# Side-chain replacements in an antibody Fv modelled against a putative pre-16S rRNA nuclease

The starting design was an antibody Fv with heavy (HC) and light (LC) variable domains, placed against a putative pre-16S rRNA nuclease from the Patescibacteria group, possibly one domain of that protein. All structures and binding effects described here were computed, not measured.

Target: MNILGIDYGTKNIGLAINNDTEIAFPFRSISAGENAVEEIKDVCDEEMIDEIVLGMPTKMNRSQGTLAEEIKEFAEKLKEEINLPLEFEDELLSSEMTKKMMEDYSGKYDKDAVEAAVILQTFLDKNV

Starting design: VH: QVQLQQSGAELVKPGASVKLSCKASGYNFTLYEIYWVKQRPGQGLEWIGEIDPGDGETNFNEKFKSKATLTVDKSSSTAYMQLSSLTSEDSAVYYCTRDGRRKYWGQGTLVTVSA VL: DIQMTQSPASLSVSVGETVTITCRASENIKEYLAWYQQKQGKSPQLLVYAASKLLDGVPSRFSGSGSGTQYSLKINSLQSEDFGSYYCQHYLRNPRTFGGGTKLEIK

Co-folded model of the target and the binder:
């Protein structure tokens, strides 16, 4: 089962994939703009993605309500254009997980792609 | 169908430069890195470096950093590698490769450096 | 740089035998490992990605395994079309180094 993890941001969107394993790999980041949904569709087609996992701010970050609404709107666009199952993963803000993964890649991937991998890895670990 | 079509064989003199091309088709060119590989006759594979067609960022194996220059032309979906100050050590087949889960290879370009 | 040590460098075997090729990484590569087959005069072709995942269309007699620093490619019941050279490659980070290769020859 190939799963795409997404870390949505207003400027950049991070992408991660699991390659049919229980391990999340950072993939890349893309610009958050008019082409973002189409580019994600292109990745889903090329990588044969079966399901999308989209990060959502936790209840502890309720002051981030505007971002949560943007994420929900983005999710609706994804559902319309890509026609894949989509689930939300509540983000646990863990700078330590991000730091550890960033060290493993020696700066190969930017922070947005690594954060998408954290989101996806959290999802994969729950389904073990 | 993803394809990487490389330019034809090159016969060049020592000290010259050569520019090899790799035309990509069948996918979104800007979303996947292109990297290049050297193979001398009867020898193994050496990773030269890569380019992100989205922003033009490059990364090199230190061994090739002063030898190779990587560029892209987004409008033609083509990646280029220029090899400078050629010596007999540069005689090899050079492959372009698209990164990703499925790693596609071009057919290779033979470069022969001969006086 | 992550160094890949591949063994053996060559094998002379008969059709129907089982072959194992190994790759050792100088540090944990987190299963970011690919295996390629190269037939003489051809470009390398991907067999295995993510250490253990066979590309569609690759015969099931091929299998990849391993984790951490130790990885292997196994070919069960070798066929005549399987002779050629085999390479591992890590792709965890740059440079994406290759193993030295294994030449598989008919006995």
């Amino acid at each position: 089962m190939n799963i795409l993890g997404i870390d949505y941001g207003t400027k950049n969107i991070g992408l991660a994939i699991n390659n049919d394993t229980e391990i999340a790999f950072p993939f890349r980041s893309i610009s958050a703009g008019e082409n973002a949904v189409e580019e994600i569709k292109d990745v889903c087609d090329e990588e044969m993605i079966d399901e999308i996992v989209l990060g959502m701010p936790t209840k502890m970050n309720r002051s981030q309500g505007t971002l949560a609404e943007e994420i929900k709107e983005f999710a609706e666009k994804l559902k319309e254009e890509i026609n894949l199952p989509l689930e939300f993963e509540d983000e646990l803000l863990s700078s330590e997980m991000t730091k550890k993964m960033m060290e493993d890649y020696s700066g190969k991937y930017d922070k947005d792609a690594v954060e998408a991998a954290v989101i996806l890895q959290t999802f994969l670990d729950k389904n073990v | 169908q993803v394809q990487l079509q490389q330019s034809g064989a090159e016969l060049v003199k020592p000290g010259a430069s050569v520019k090899l091309s790799c035309k990509a088709s069948g996918y979104n060119f800007t979303l996947y890195e292109i990297y290049w590989v050297k193979q001398r006759p009867g020898q193994g594979l050496e990773w030269i470096g890569e380019i992100d067609p989205g922003d033009g960022e490059t990364n090199f194996n230190e061994k090739f950093k002063s030898k190779a220059t990587l560029t892209v032309d987004k409008s033609s979906s083509t990646a280029y590698m220029q090899l400078s100050s050629l010596t007999s050590e540069d005689s090899a087949v050079y492959y372009c490769t698209r990164d990703g889960r499925r790693k596609y290879w071009g057919q290779g370009t033979l470069v022969t450096v001969s006086a | 740089d992550i160094q890949m040590t591949q063994s053996p460098a060559s094998l002379s075997v008969s059709v129907g035998e089982t072959v194992t090729i190994t790759c050792r990484a100088s540090e944990n590569i987190k299963e970011y490992l690919a295996w390629y087959q190269q037939k003489q005069g051809k470009s390398p072709q991907l067999l295995v990605y993510a250490a253990s995942k066979l590309l569609d269309g690759v015969p099931s007699r091929f299998s990849g395994s391993g984790s951490g620093t130790q990885y292997s490619l196994k070919i069960n019941s070798l066929q005549s079309e399987d002779f050629g050279s085999y390479y591992c490659q890590h792709y965890l980070r740059n440079p994406r180094t290759f193993g030295g290769g294994t030449k598989l020859e008919i006995k």

Numbering is sequential along each chain, and residues without an HC or LC label belong to the target.

HC CDR-H1 and CDR-H3 lay against an acidic target helix carrying E39, D42, E46 and E47, with HC Y32 also reaching F27 on a strand. HC D52 paired with R28, while HC E33 and HC E50 paired with K108 in a target loop. The LC covered F25 and Y105 and formed salt bridges to D20 and D104.

## Step 1: LC K30->Y + LC R96->S

Per the model, binding after these replacements moved sharply downward from the starting design. In CDR-L1, LC K30 had formed a salt bridge with D104, whereas the uncharged tyrosine packed on I23. In CDR-L3, serine removed a positive charge near K108 but made no steady contact. LC K53 and LC R93 also lost hydrogen bonds to the target backbone. These polar losses probably outweighed the new packing, and the starting design was kept.

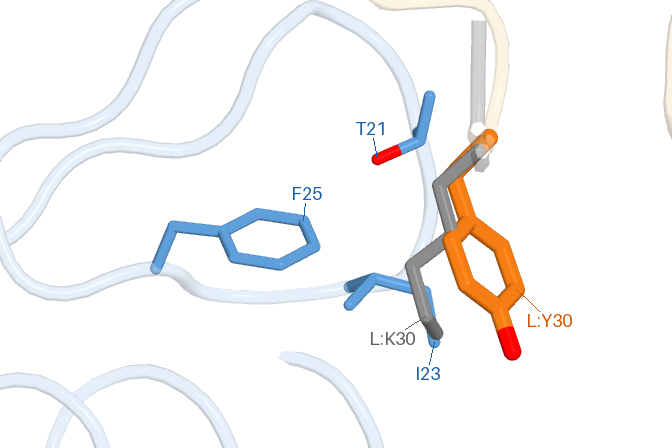
LC K30->Y near target T21, I23 and F25, with the old binder laid onto the new pose, the old side chain gray, the new one orange and target residues blue. The close-ups each come from a single predicted structure, whose polar contacts are dashed; a bond that most other predictions lack is treated as absent in the text.

## Step 2: HC L31->R + HC Y32->M + HC E50->Q + LC Y32->W

When these replacements were introduced into the starting design, predicted binding was greatly weakened, and the Fv could not be placed reliably. HC L31 had packed on E39, and HC E50 had balanced the charge of K108, which neutral glutamine cannot do. The two tyrosines had hydrogen-bonded to E47 and Y105, and both lost their hydroxyl groups. No single cause could be separated out.

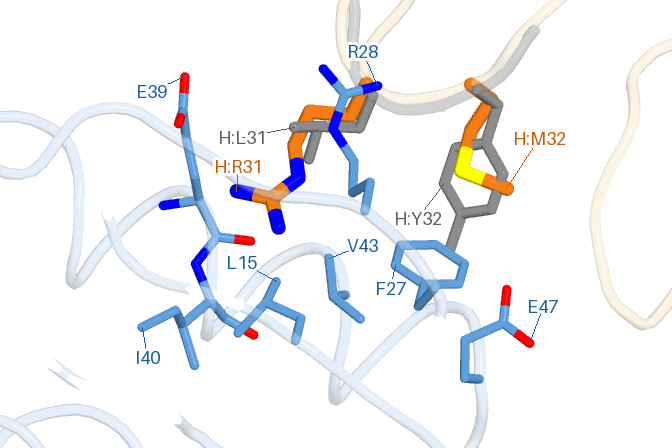
HC L31->R + HC Y32->M, laid onto the earlier pose, with target L15, F27, R28, E39, I40, V43 and E47.

## Step 3: HC Y32->L + LC Y49->L

Modelled engagement of the target by this variant waned steeply, leaving its position uncertain. HC Y32 had packed on F27, E46 and E47 and hydrogen-bonded to E47, while the framework residue LC Y49 only grazed N19. Leucine offers neither a flat ring nor a hydroxyl, so the HC replacement seemed the likelier cause.

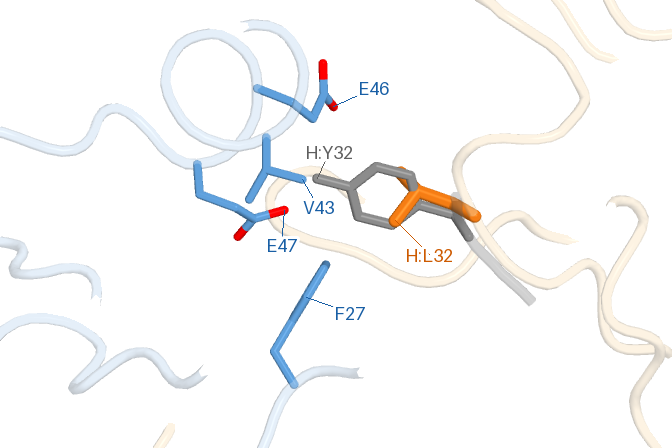
HC Y32->L, laid onto the earlier pose, with target F27, V43, E46 and E47.

## Step 4: HC N28->E + LC L92->F + LC R93->K + LC R96->K

Applied to the starting design, this set strongly disfavored predicted binding and gave no dependable complex. HC N28 had hydrogen-bonded to D42, which a glutamate would be expected to repel. In CDR-L3, LC L92 and LC R93 had packed on Y105, with the arginine also bonding to the D104 backbone. Their replacements may have fitted less well, and lysine at LC 96 kept a like charge near K108.

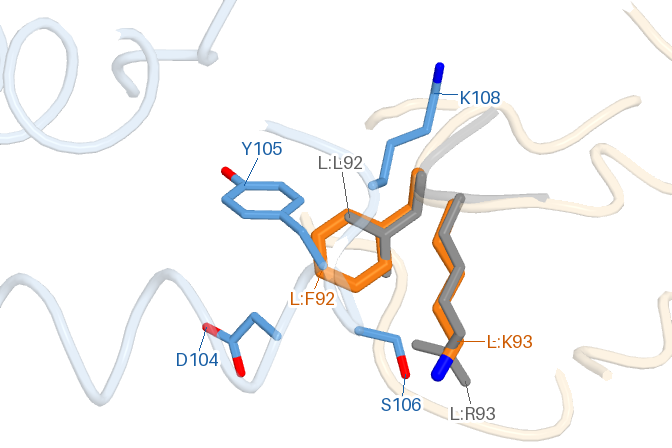
LC L92->F + LC R93->K, laid onto the earlier pose, with target D104, Y105, S106 and K108.

## Step 5: HC Y27->R + HC Y32->D + LC L92->V + LC N94->L

With these replacements, binding dropped far below the start, per the model, and no clear placement emerged. HC Y27 and LC N94 had only brushed E46 and K108, respectively, and valine shortened the side chain facing Y105. Aspartate at HC 32 was the most plausible liability, trading an aromatic ring for a negative charge beside E46 and E47.

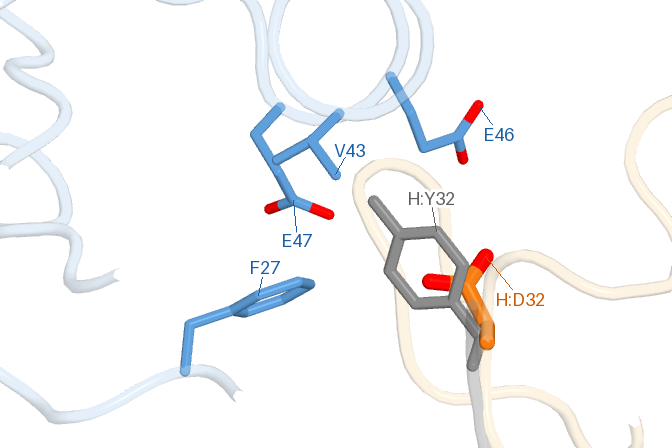
HC Y32->D, laid onto the earlier pose, with target F27, V43, E46 and E47.

## Step 6: HC L31->K + HC R101->K + HC R102->K + LC Y32->W

Computed binding moved steeply downward after these replacements, and the complex was poorly defined. In CDR-H3, HC R101 had packed on N19 and paired with E47, while HC R102 skimmed M48. Keeping their charges was not enough in this combination. Lysine also replaced the leucine against E39, and the larger tryptophan may have crowded F25 and Y105.

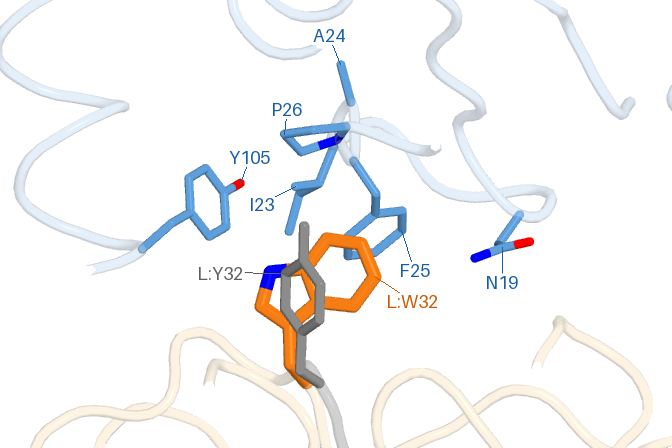
LC Y32->W, laid onto the earlier pose, with target N19, I23, A24, F25, P26 and Y105.

## Step 7: HC Y32->N + LC Y32->A

When both tyrosines were replaced, predicted binding was much weakened. The Fv adopted a different pose, with HC N32 grazing L86, E87 and F88 and LC A32 packing on N83. Removing the rings from both the F27 patch and the F25/Y105 patch apparently left too little to hold the original site.

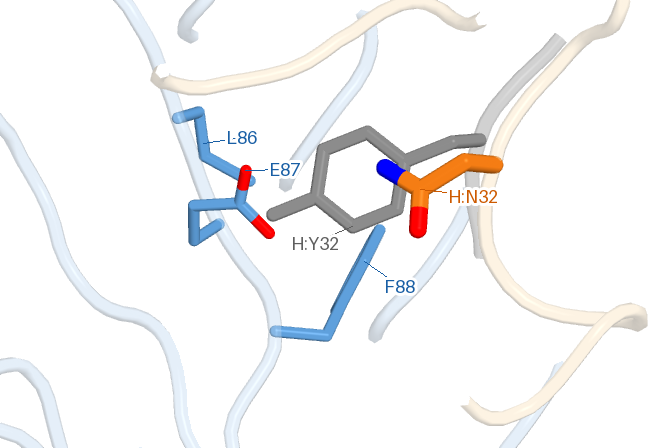
HC Y32->N, with the old binder laid onto the new pose, near target L86, E87 and F88.

## Step 8: HC L31->R + HC R101->T

Predicted engagement by this variant fell markedly, with no trustworthy pose. Threonine could not reproduce the salt bridge from HC R101 to E47. Arginine at HC 31 might seem suited to the acidic helix, but it may have been too long for the space that leucine filled against E39. The starting design remained the best design so far.

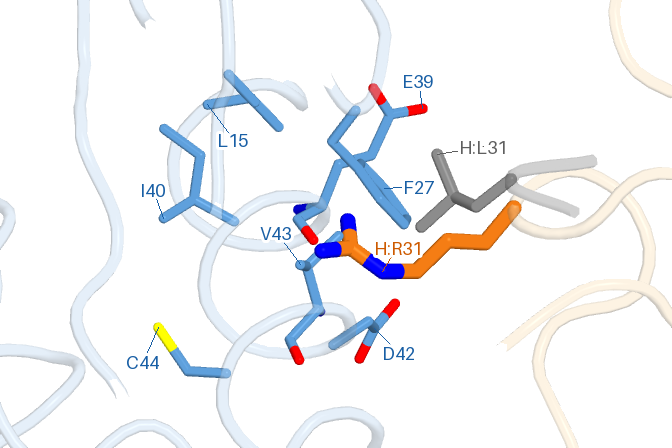
HC L31->R, laid onto the earlier pose, with target L15, F27, E39, I40, D42, V43 and C44.

## Step 9: LC Y91->L + LC L92->I

Applied to the starting design, this CDR-L3 pair favored binding in the model. LC Y91 had made no steady contact, and leucine just reached Y109. Isoleucine at LC 92 preserved the nonpolar packing on Y105. New packing appeared nearby, with LC E31 on I23, LC Y49 on N19 and LC A50 on F25, suggesting that the LC sat more snugly. Both replacements were carried forward.

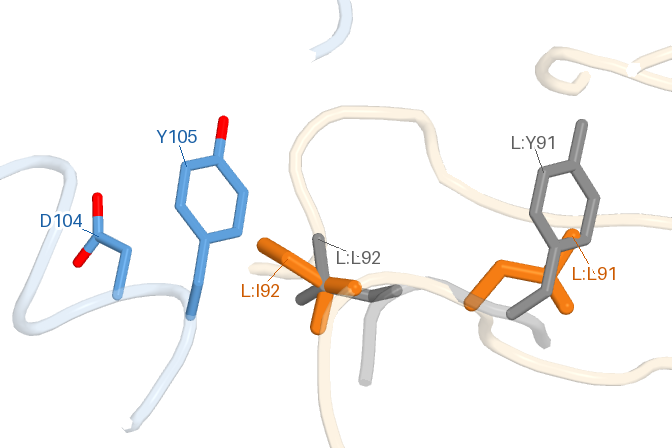
LC Y91->L + LC L92->I with target D104 and Y105.

## Step 10: HC G26->S + LC K30->N + LC Y49->L + LC A50->K

With this set, modelled binding dropped below that of the best design so far. HC S26 barely reached E46, like the glycine before it. Asparagine at LC 30 kept a hydrogen bond to D104 but not the salt bridge. LC L49 and LC K50 gave up the packing on N19 and F25, and the salt bridge from HC R101 to E47 was also lost. The LC appeared to have loosened, and the set was not kept.

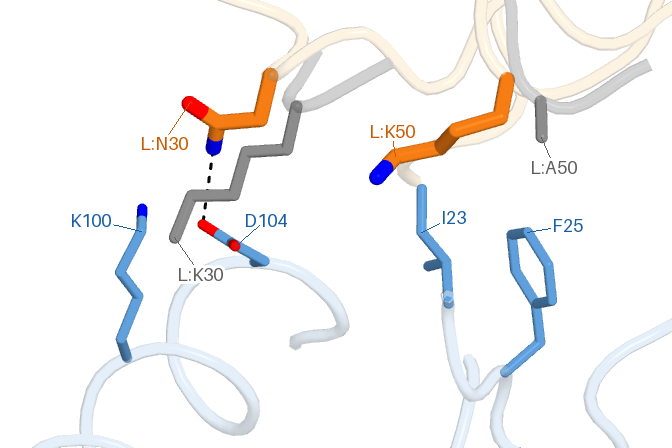
LC K30->N + LC A50->K, with the old binder laid onto the new pose, near target I23, F25, K100 and D104.

## Step 11: HC R101->P + LC E31->M

Per the model, binding after this pair moved upward from the best design so far. HC R101 had packed on N19 and E47, holding the latter through a salt bridge and a backbone hydrogen bond. Proline kept the packing and added the hydrophobic I17 and F27, while neighbouring HC R102 took over the salt bridge. Methionine at LC 31 packed on I23 as glutamate had, without placing a charge against it. Better nonpolar matching probably contributed, and both replacements were retained.

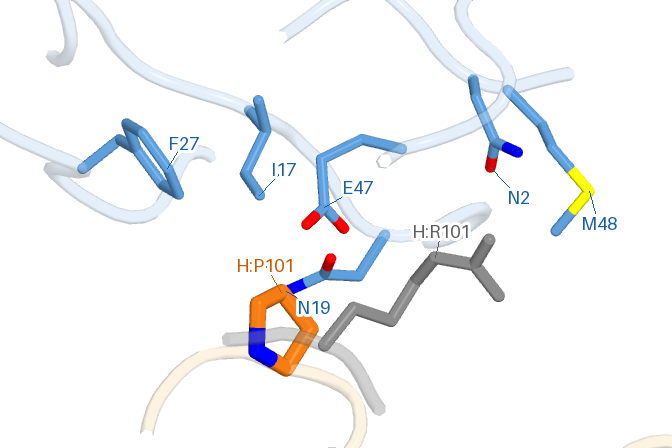
HC R101->P with target N2, I17, N19, F27, E47 and M48.

## Step 12: HC L31->H + LC Y32->L

When these were introduced into the best design so far, predicted binding was severely weakened. Histidine kept the backbone hydrogen bond to R28 but left E39, packing on D42 and hydrogen-bonding to E46. HC N28 lost its packing on D42, and HC R98 lost its salt bridge to E46, so histidine may have displaced better partners. LC L32 still packed on F25 and Y105, though without the hydrogen bond. Neither replacement was kept.

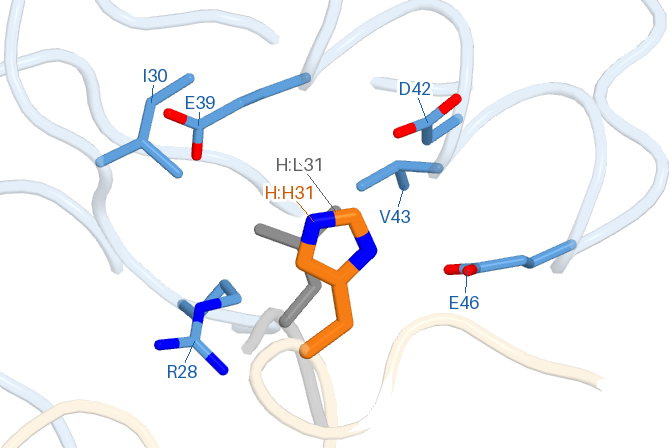
HC L31->H with target R28, I30, E39, D42, V43 and E46.

## Step 13: HC N28->K + HC Y32->R + HC E50->L + HC P101->H

Computed engagement by this variant fell far below that of the best design so far, and its placement was unresolved. Added positive charge facing the acidic helix evidently did not compensate for the other changes. The variant lacked the tyrosine ring on F27, one acidic partner of K108, and the compact proline against I17 and F27.

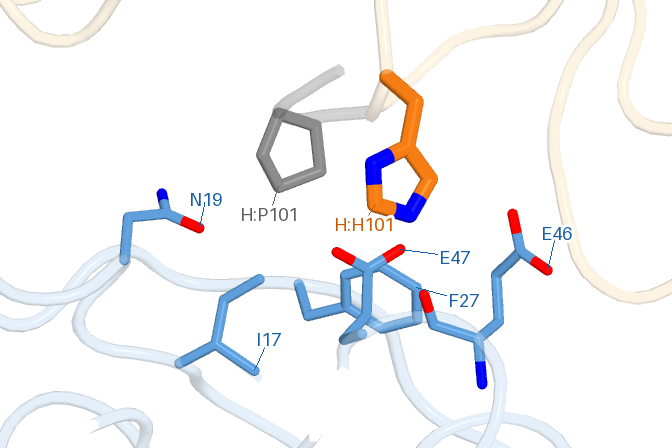
HC P101->H, laid onto the earlier pose, with target I17, N19, F27, E46 and E47.

## Step 14: HC E50->R + HC D52->K

Applied to the best design so far, these CDR-H2 charge reversals strongly disfavored predicted binding. The original acids had paired with K108 and R28, respectively, but neither basic replacement made a steady contact. HC E33 also lost its salt bridge to K108. Repulsion from the target's two basic residues was the likely explanation.

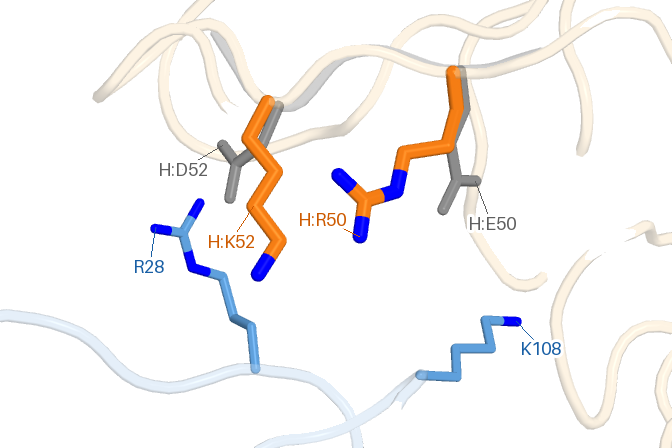
HC E50->R + HC D52->K with target R28 and K108.

## Step 15: HC Y27->R + HC E50->Q + LC I92->Q + LC R96->W

With this set, binding dropped heavily against the best design so far, per the model, and no credible pose was found. HC Y27 had been marginal, but the glutamines removed a charge partner of K108 and the nonpolar side chain on D104 and Y105. Tryptophan eliminated the like charge near K108, though its bulk may have offset any benefit.

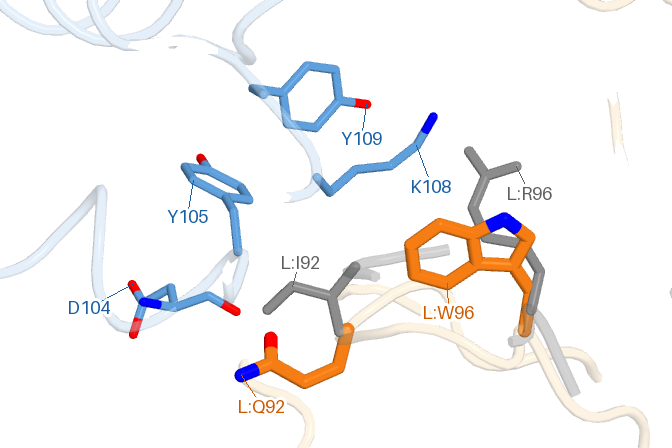
LC I92->Q + LC R96->W, laid onto the earlier pose, with target D104, Y105, K108 and Y109.

## Step 16: HC N28->D + HC L31->Y + HC R98->L + LC R93->Y

After these replacements, predicted binding moved far below the best design so far, and the Fv had no settled position. Aspartate put a negative charge where asparagine had bonded to D42, and leucine could not replace the salt bridge from HC R98 to E46. Both plausibly worsened the match to the acidic helix. The tyrosines also altered side chains that had packed on E39 and Y105.

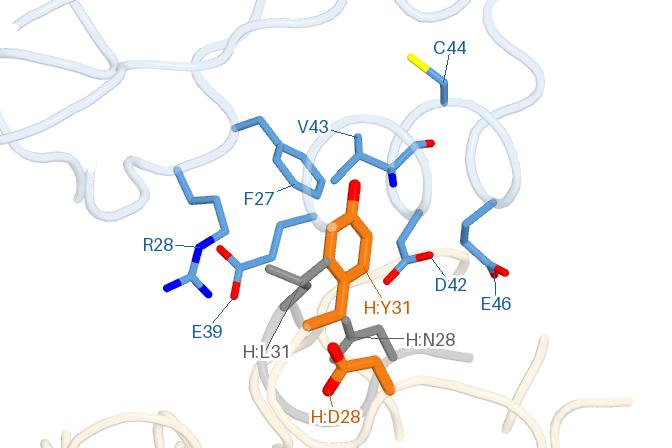
HC N28->D + HC L31->Y, laid onto the earlier pose, with target F27, R28, E39, D42, V43, C44 and E46.

## Step 17: HC G54->S + HC K103->L + LC Y32->T + LC N94->F

When these were introduced into the best design so far, predicted binding was improved. In CDR-H2, serine hydrogen-bonded to R28 where glycine had made no steady contact, and HC E33 gained a salt bridge to R28. LC F94 packed on G107 and K108, extending the faint contact of asparagine. LC T32 lost the hydrogen bond to Y105 but still packed on it and on F25, which LC M31 now also reached. HC 103 made no steady contact before or after. All four were retained, though their separate contributions were unknown.

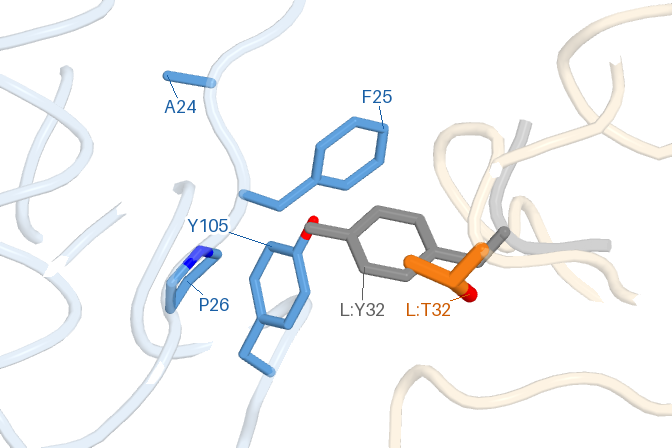
LC Y32->T with target A24, F25, P26 and Y105.

## The final design

The best design overall combined the replacements from steps 9, 11 and 17. It was predicted to bind far better than the start, with a confidently modelled interface.

Final design: VH: QVQLQQSGAELVKPGASVKLSCKASGYNFTLYEIYWVKQRPGQGLEWIGEIDPSDGETNFNEKFKSKATLTVDKSSSTAYMQLSSLTSEDSAVYYCTRDGPRLYWGQGTLVTVSA VL: DIQMTQSPASLSVSVGETVTITCRASENIKMTLAWYQQKQGKSPQLLVYAASKLLDGVPSRFSGSGSGTQYSLKINSLQSEDFGSYYCQHLIRFPRTFGGGTKLEIK

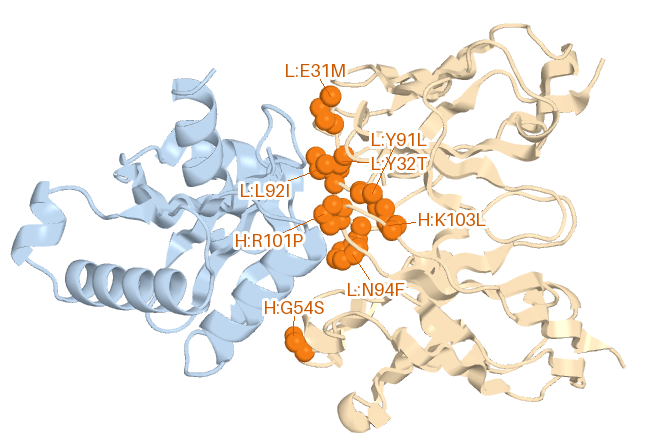
The whole final complex, with the target pale blue, the binder pale orange and side chains differing from the start as orange spheres.

## What this target wants from a binder

The predictions favored charges matched to each patch: acids at HC 33, 50, 52 and 99 for K108 and R28, arginines at HC 98 and 102 for E46 and E47, and lysines at LC 30 and 53 for D104 and D20. Along the acidic helix, they favored keeping neutral HC N28, HC L31 and HC Y32, since every variant altering one fared much worse.

Between these charges, the favored design used close packing: proline at HC 101 against I17 and F27, LC M31 and a small LC A50 on F25, isoleucine at LC 92 and arginine at LC 93 on Y105, and phenylalanine at LC 94 over G107 and K108. LC 32 accommodated threonine as well as tyrosine, and serine at HC 54 supplied a hydrogen bond to R28.

The predictions argued against basic residues at HC 50 and 52, acids facing D42 or E47, larger side chains at HC 31 and tryptophan at LC 32. Because every step changed several residues, these preferences are inferences from combinations.